User: An aspartate followed by two leucines marks a helical patch on the target, YunG. I have a nanobody design against that patch.

Target: MMALALNELEGRLKSAWSVETATTWTRDNPALGQCSVTALVVNDLLGGRILKTRVGPNYHFYNLIDDTRIDLTSSQFGGQIAYEDLPASRDDAFGDTTFKQYQALRRALFLETHSAGCCSFPTLG

Starting nanobody: QVKLEESGGGLVQAGGSLRLSCAASGRTSSTVEYGWFRQTPGKERELVAAIFWASGTTHYADSVKGRFTISRDNAKSTVYLQMNSLKPEDTAVYYCAARDLSPEWSYWGPGTQVTVSS

Modelled complex:
Amino acid sequence: MMALALNELEGRLKSAWSVETATTWTRDNPALGQCSVTALVVNDLLGGRILKTRVGPNYHFYNLIDDTRIDLTSSQFGGQIAYEDLPASRDDAFGDTTFKQYQALRRALFLETHSAGCCSFPTLG
Amino acid sequence: QVKLEESGGGLVQAGGSLRLSCAASGRTSSTVEYGWFRQTPGKERELVAAIFWASGTTHYADSVKGRFTISRDNAKSTVYLQMNSLKPEDTAVYYCAARDLSPEWSYWGPGTQVTVSS
Repeated sequence: MMALALNELEGRLKSAWSVETATTWTRDNPALGQCSVTALVVNDLLGGRILKTRVGPNYHFYNLIDDTRIDLTSSQFGGQIAYEDLPASRDDAFGDTTFKQYQALRRALFLETHSAGCCSFPTLG
Repeated sequence: QVKLEESGGGLVQAGGSLRLSCAASGRTSSTVEYGWFRQTPGKERELVAAIFWASGTTHYADSVKGRFTISRDNAKSTVYLQMNSLKPEDTAVYYCAARDLSPEWSYWGPGTQVTVSS
């Protein structure tokens, strides 16, 4: 399952995050502001539940999958945060992002093209 | 290795209904999304509907919204496409496909013919 797939997903998310998925994106902190849109896409891909915790004045969103906390945007913080593991819904997460930003992340995650070897595309078998 | 086998294709009158099934077997634990594609002669294949296996989240091509429904049965490792209000332009070979966390749809069934007569 799990550790290898999550490592690959995290790498792909770092490449997919942009100002289109959250206006706070920067090259030096690509996960900044990406927590809710990322929790929604991770929920699409891996199921489970969405959780939230307070970080300063705002909620931070992440995932619970097979009883394991999965926070792929924790790199936006400068240190450890306290996880309250409060239940959250997809509607709660959409209160922190937009459908347009969510669609942008889904599109970027699955439309990334491989440039090495350049000329091979999947063929219908 | 994931193996996909479609069933349920055939001849149906316009306005009718048909349900396609796609049985998945092998090492399905890494697959995250299943889809139905269709292809008519001389055209590129197109995605018709897709479903994320874990969450059940779906999406559809505009040409089939409201008429087609994708679903899955975890116990049977099977994906379905319920096709209602069929039109002659839905005539095509329908393919089940699956992918892992890659942009490429790596696994394909052999396809099943759907023919809608007027």

How should I read what happens when it is changed?

Reply: Every structure and binding effect here is computed, and none is an experimental result. Numbering runs sequentially along each chain, with no antibody scheme. Each variant is built on and compared with the baseline, the best design so far.

User: The binder's Thr57, in CDR2, hydrogen bonds to the target's Asp44. What does Thr57→Leu do?

Reply: It is predicted to destabilize the complex, and no reliable pose emerges. Leucine has no hydroxyl to offer the carboxylate, which probably explains the loss.

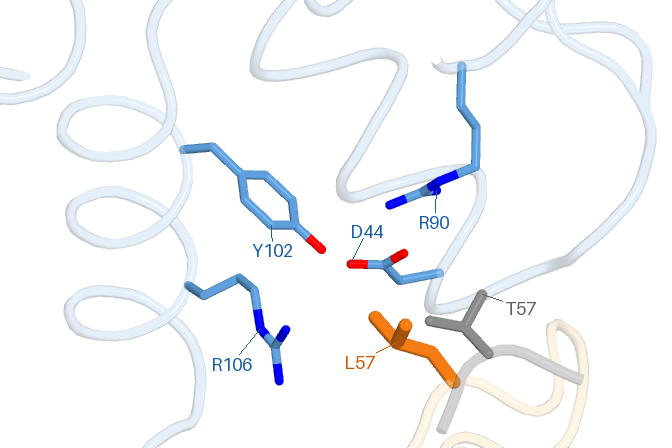
Thr57→Leu near the target's Asp44 and Arg106, with the old side chain gray, the new one orange and target residues blue. Dashes in these pictures mark polar contacts in a single prediction; some don't hold up in repeat predictions, and the text doesn't count them.

User: In CDR3, Leu101 rests on the target's Ala5, Leu9 and Leu45, and its backbone hydrogen bonds to Arg12. What about Leu101→Ser?

Reply: Computed binding goes down, with the placement uncertain. Serine is likely too small and polar to cover that hydrophobic patch.

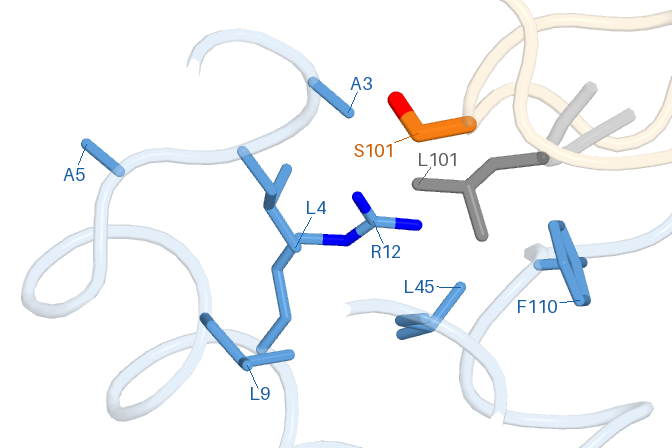
Leu101→Ser with the target's Ala5, Leu9, Arg12 and Leu45.

User: Val32 in CDR1 also leans on the target's Leu45. And Val32→Asn?

Reply: This is predicted to destabilize the complex and leaves no dependable pose. An amide is presumably a poor partner for leucine's hydrocarbon.

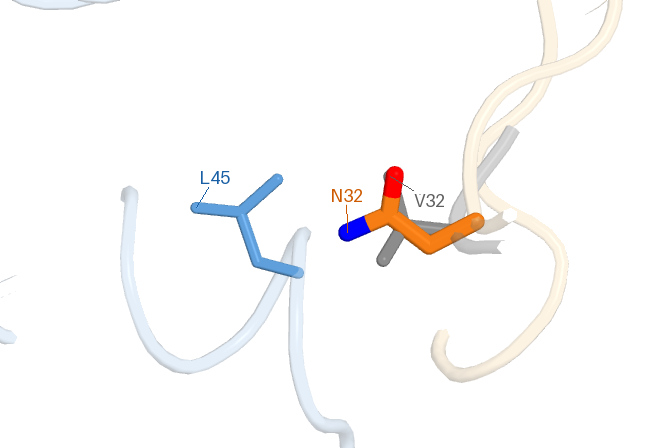
Val32→Asn beside the target's Leu45.

User: Its neighbor Glu33 only grazes the target's Phe110. How does Glu33→Gln fare?

Reply: Computed binding goes up sharply, and this becomes the baseline. Gln33 makes no lasting target contact, but the pose shifts and the binder's His59 reaches the target's Leu124. Shedding a charge while keeping the shape may help, though the contacts alone don't explain so large a gain.

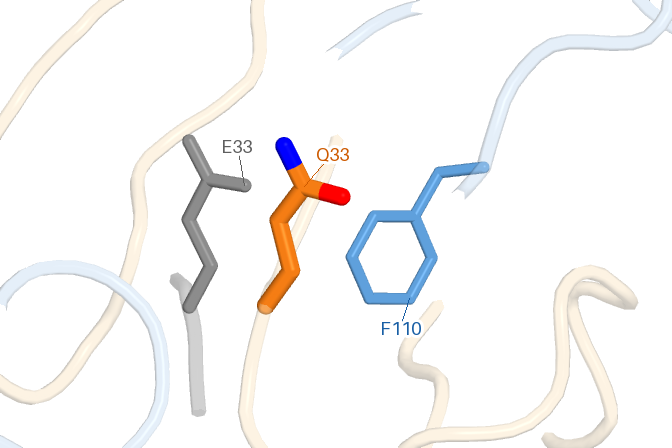
Glu33→Gln near the target's Phe110.

User: Thr31 in CDR1 has no stable contact, while Ser55 in CDR2 touches and hydrogen bonds to the target's Asp44. What about Thr31→Val/Ser55→Ile?

Reply: Computed binding is essentially unchanged, so the baseline stays. Val31 makes no stable contact either. In a shifted pose, Ile55 lies against the target's Asn43, Asp44 and Arg90, and the binder's Thr57 gains packing on Asp44. The changes could each be neutral or could cancel.

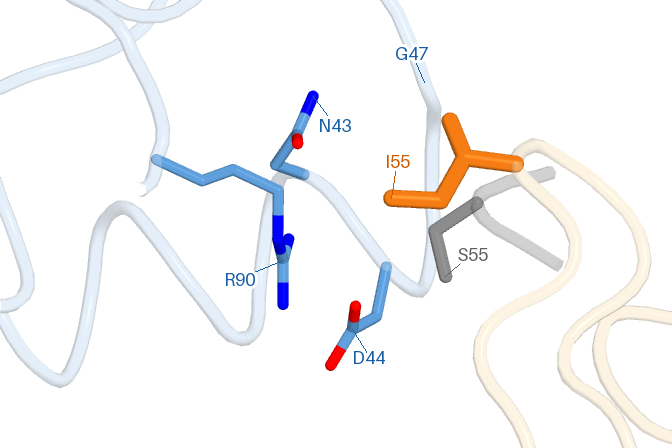
Ser55→Ile with the target's Asn43, Asp44 and Arg90.

User: His59 in CDR2 hydrogen bonds to the target's Arg106 and touches both it and Leu124. What happens with His59→Tyr?

Reply: Predicted stability holds about level, and His59 stays. Tyr59 meets the target's Glu112 instead. As the pose moves, the binder's Gln33 and Phe52 pick up the target's Leu111, while its Leu47 and Arg99 lose Leu124 and Phe110, respectively. The trade seems even.

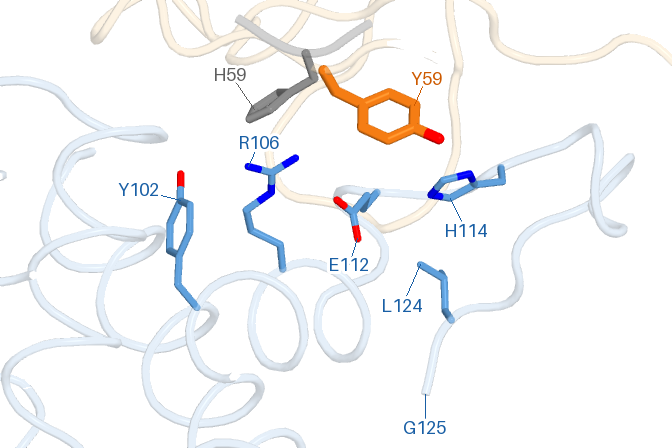
His59→Tyr with the target's Arg106, Glu112 and Leu124.

User: Val32 sits on the target's Leu45, and Phe52 in CDR2 spans Asp44, Leu45 and Arg106. What of Val32→Ile/Phe52→Lys?

Reply: The pair is predicted to destabilize the complex severely, with no trustworthy pose. Replacing a ring with a positive charge near Leu45 and Arg106 is a plausible cause, but crowding by isoleucine could also contribute.

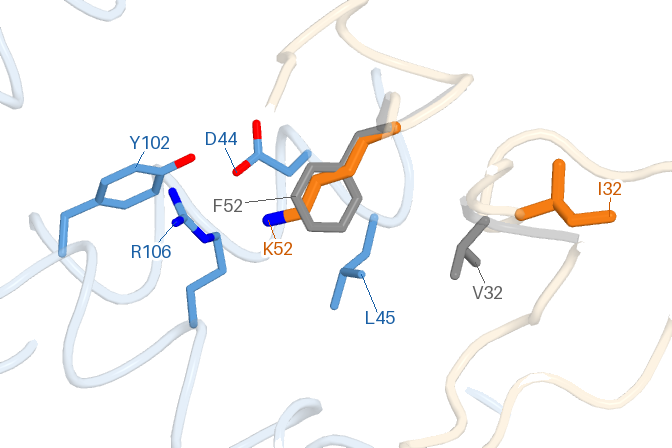
Val32→Ile/Phe52→Lys laid onto the baseline pose, with the target's Asp44, Leu45 and Arg106.

User: What about Ser55→Ile alone, in place of the serine bonded to the target's Asp44?

Reply: Computed binding goes up, making this the baseline. Ile55 packs against the target's Asn43, Asp44 and Arg90, and that wider reach may outweigh the lost hydrogen bond. The pose shifts too: the binder's Gln33 bonds to the backbone of the target's Leu111, Phe52 exchanges Arg106 for Leu111, framework Phe37 exchanges Phe121 for His114, and Leu47 leaves Leu124. Apparently Thr31→Val offsets this gain in the earlier pair.

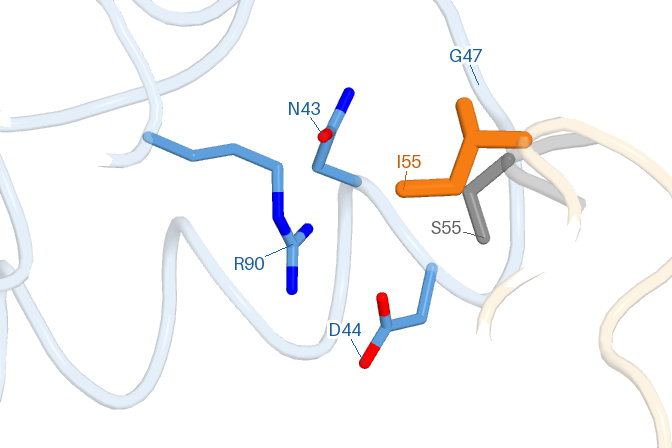
Ser55→Ile beside the target's Asn43, Asp44 and Arg90.

User: With Ile55 against the target's Asn43, Asp44 and Arg90, what does Ile55→Phe do?

Reply: Computed binding goes down steeply, and the pose is unresolved. A rigid ring is probably too bulky for this spot.

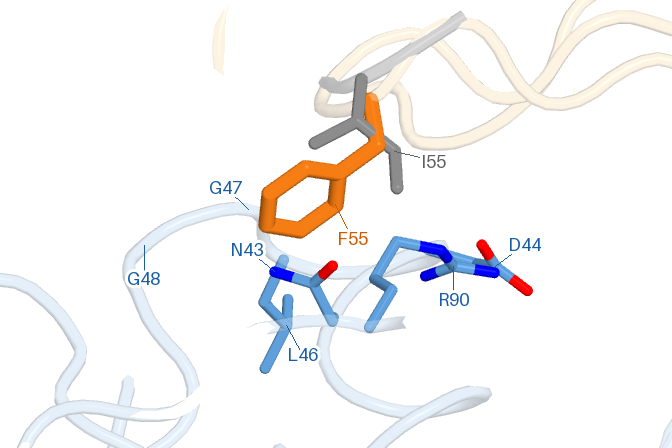
Ile55→Phe laid onto the baseline pose, with the target's Asn43, Asp44 and Arg90.

User: Back at Val32, still on the target's Leu45, how about Val32→Pro?

Reply: It is predicted to destabilize the complex greatly. Pro32 still touches Leu45, and the only contact lost is between the binder's His59 and the target's Glu112. That hardly explains the drop; proline may strain the CDR1 backbone.

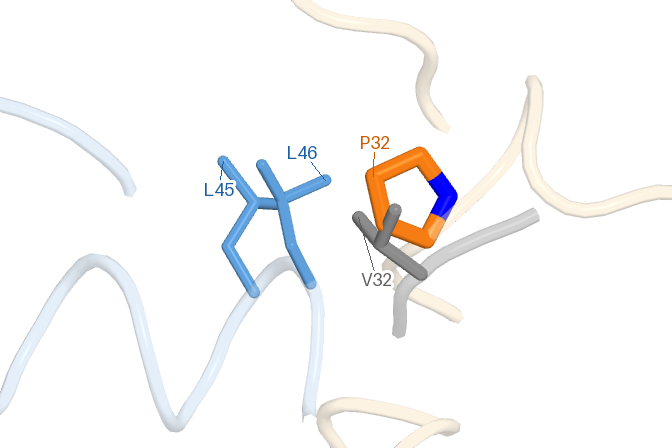
Val32→Pro beside the target's Leu45 and Leu46.

User: Phe52 now covers the target's Asp44, Leu45 and Leu111, and His59 touches Glu112. What about Phe52→Gly/His59→Gly?

Reply: Computed binding goes far down, and no convincing pose remains. Removing both rings likely strips away packing and loosens CDR2, though their shares cannot be separated.

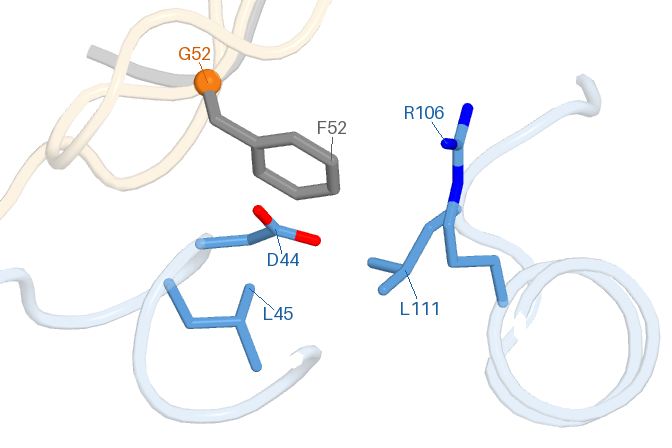
Phe52→Gly laid onto the baseline pose, with the target's Asp44, Leu45, Arg106 and Leu111.

User: Gln33 hydrogen bonds to the backbone of the target's Leu111. And Gln33→Tyr?

Reply: A large destabilization is predicted, with no settled pose. Being uncharged is evidently not enough here: tyrosine may be too big to fit where the slimmer amide does.

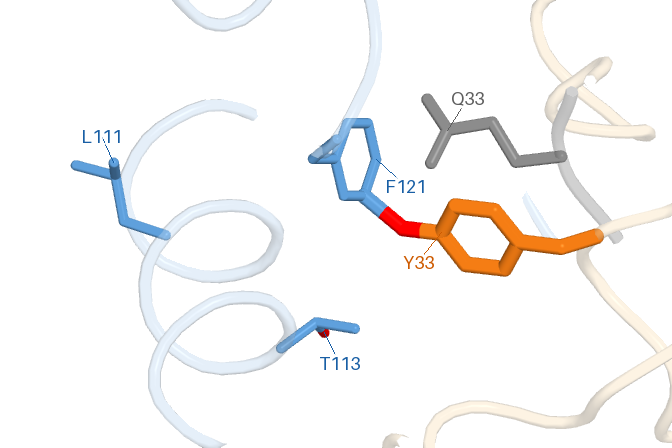
Gln33→Tyr near the target's Leu111, Thr113 and Phe121.

User: Glu104 in CDR3 just brushes the target's Ser115. What does Glu104→Val do?

Reply: It leaves computed binding about where it is, and the baseline stands. Val104 only skims the target's Gly117, Cys118 and Cys119, suggesting a peripheral position.

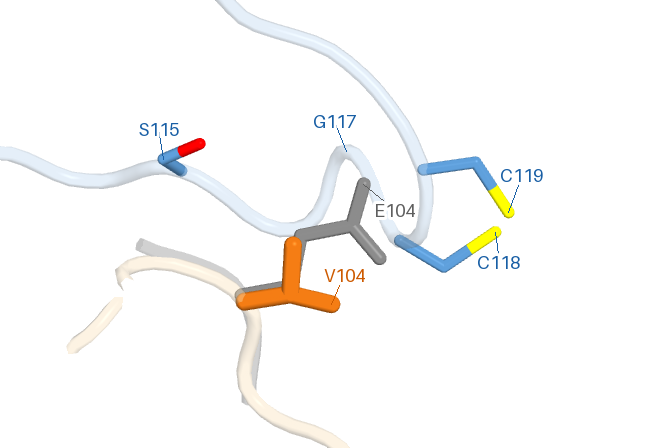
Glu104→Val with the target's Ser115, Gly117, Cys118 and Cys119.

User: Leu101 now contacts the target's Ala5, Leu45 and Leu46, keeping its backbone bond to Arg12. What about Leu101→Gly?

Reply: Computed binding goes down heavily, and the binder cannot be placed with confidence. Glycine could still make the backbone bond, so, as with serine, the missing hydrophobic side chain is the likely problem.

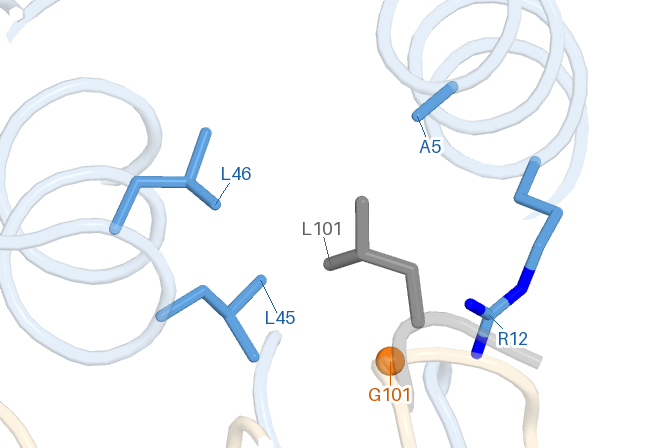
Leu101→Gly laid onto the baseline pose, with the target's Ala5, Arg12, Leu45 and Leu46.

User: Ile55 lies on the target's Asn43, Asp44 and Arg90, and Glu104 is at the edge of Ser115. How does Ile55→Ser/Glu104→Arg fare?

Reply: Together they are predicted to destabilize the complex. Ser55 regains its bond to the target's Asp44, and Arg104 forms a salt bridge with Glu112. The pose shifts, bringing the binder's Phe52, Arg99 and Pro103 onto the target's Phe110 while giving up the Leu111 and His114 contacts. Undoing the isoleucine gain may account for the drop; the arginine's own effect is not isolated.

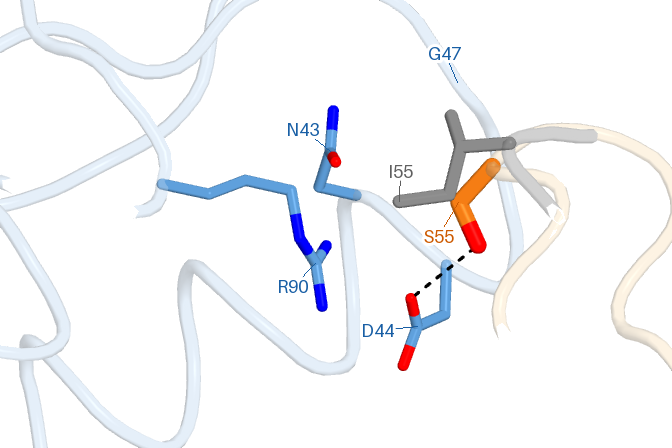
Ile55→Ser with the target's Asn43, Asp44 and Arg90.

User: Starting from that same Ile55, with Thr58 in CDR2 lightly touching the target's Arg106, what about Ile55→Asn/Thr58→Ala?

Reply: This variant is predicted to stabilize the complex and becomes the baseline. Asn55 hydrogen bonds to the target's Asp44 and to both the side chain and backbone of Asn43, while Ala58 has no persistent contact. In the shifted pose, the binder's Phe52 and His59 return to Arg106 and Phe37 to Phe121, at the expense of the Leu111 and His114 contacts. An amide of roughly isoleucine's size plausibly suits this polar spot, but either change could supply the gain.

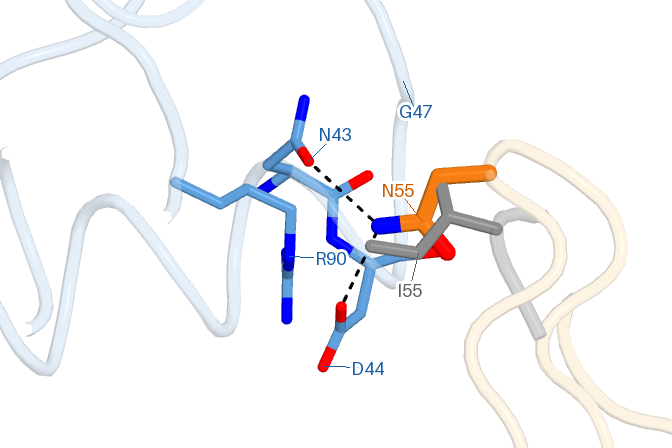
Ile55→Asn with the target's Asn43, Asp44 and Arg90.

User: Which design comes out best overall?

Reply: The one carrying Glu33→Gln/Ser55→Asn/Thr58→Ala. Its computed binding is far above the start's, and its predicted interface is moderately confident.

Final nanobody: QVKLEESGGGLVQAGGSLRLSCAASGRTSSTVQYGWFRQTPGKERELVAAIFWANGTAHYADSVKGRFTISRDNAKSTVYLQMNSLKPEDTAVYYCAARDLSPEWSYWGPGTQVTVSS

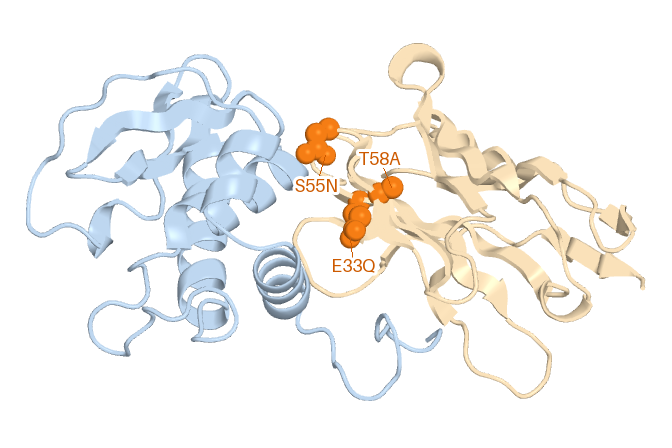
The whole final complex, with the target pale blue, the binder pale orange and the side chains that differ from the start as orange spheres.

User: So what does YunG want from a binder?

Reply: The predictions favor hydrophobic cover for the target's Leu45, supplied by the binder's Val32, Leu101 and Phe52, although position 52 is only changed in pairs. Next door, the target's Asn43 and Asp44 suit a hydrogen-bonding Thr57 and a medium-sized residue at 55: isoleucine or, best when paired with Ala58, asparagine. At 33 they favor glutamine over glutamate or tyrosine.

Around that core, the binder's Arg99 and Pro103 meet the target's Phe110, Phe37 and Trp105 meet Phe121, and Arg45 and Trp108 meet Leu124, but none of these is varied. The binder's position 59 tolerates tyrosine, and 104 tolerates valine.

The predictions argue against small residues at 101, asparagine or proline at 32, leucine at 57, and bulky rings at 33 or 55.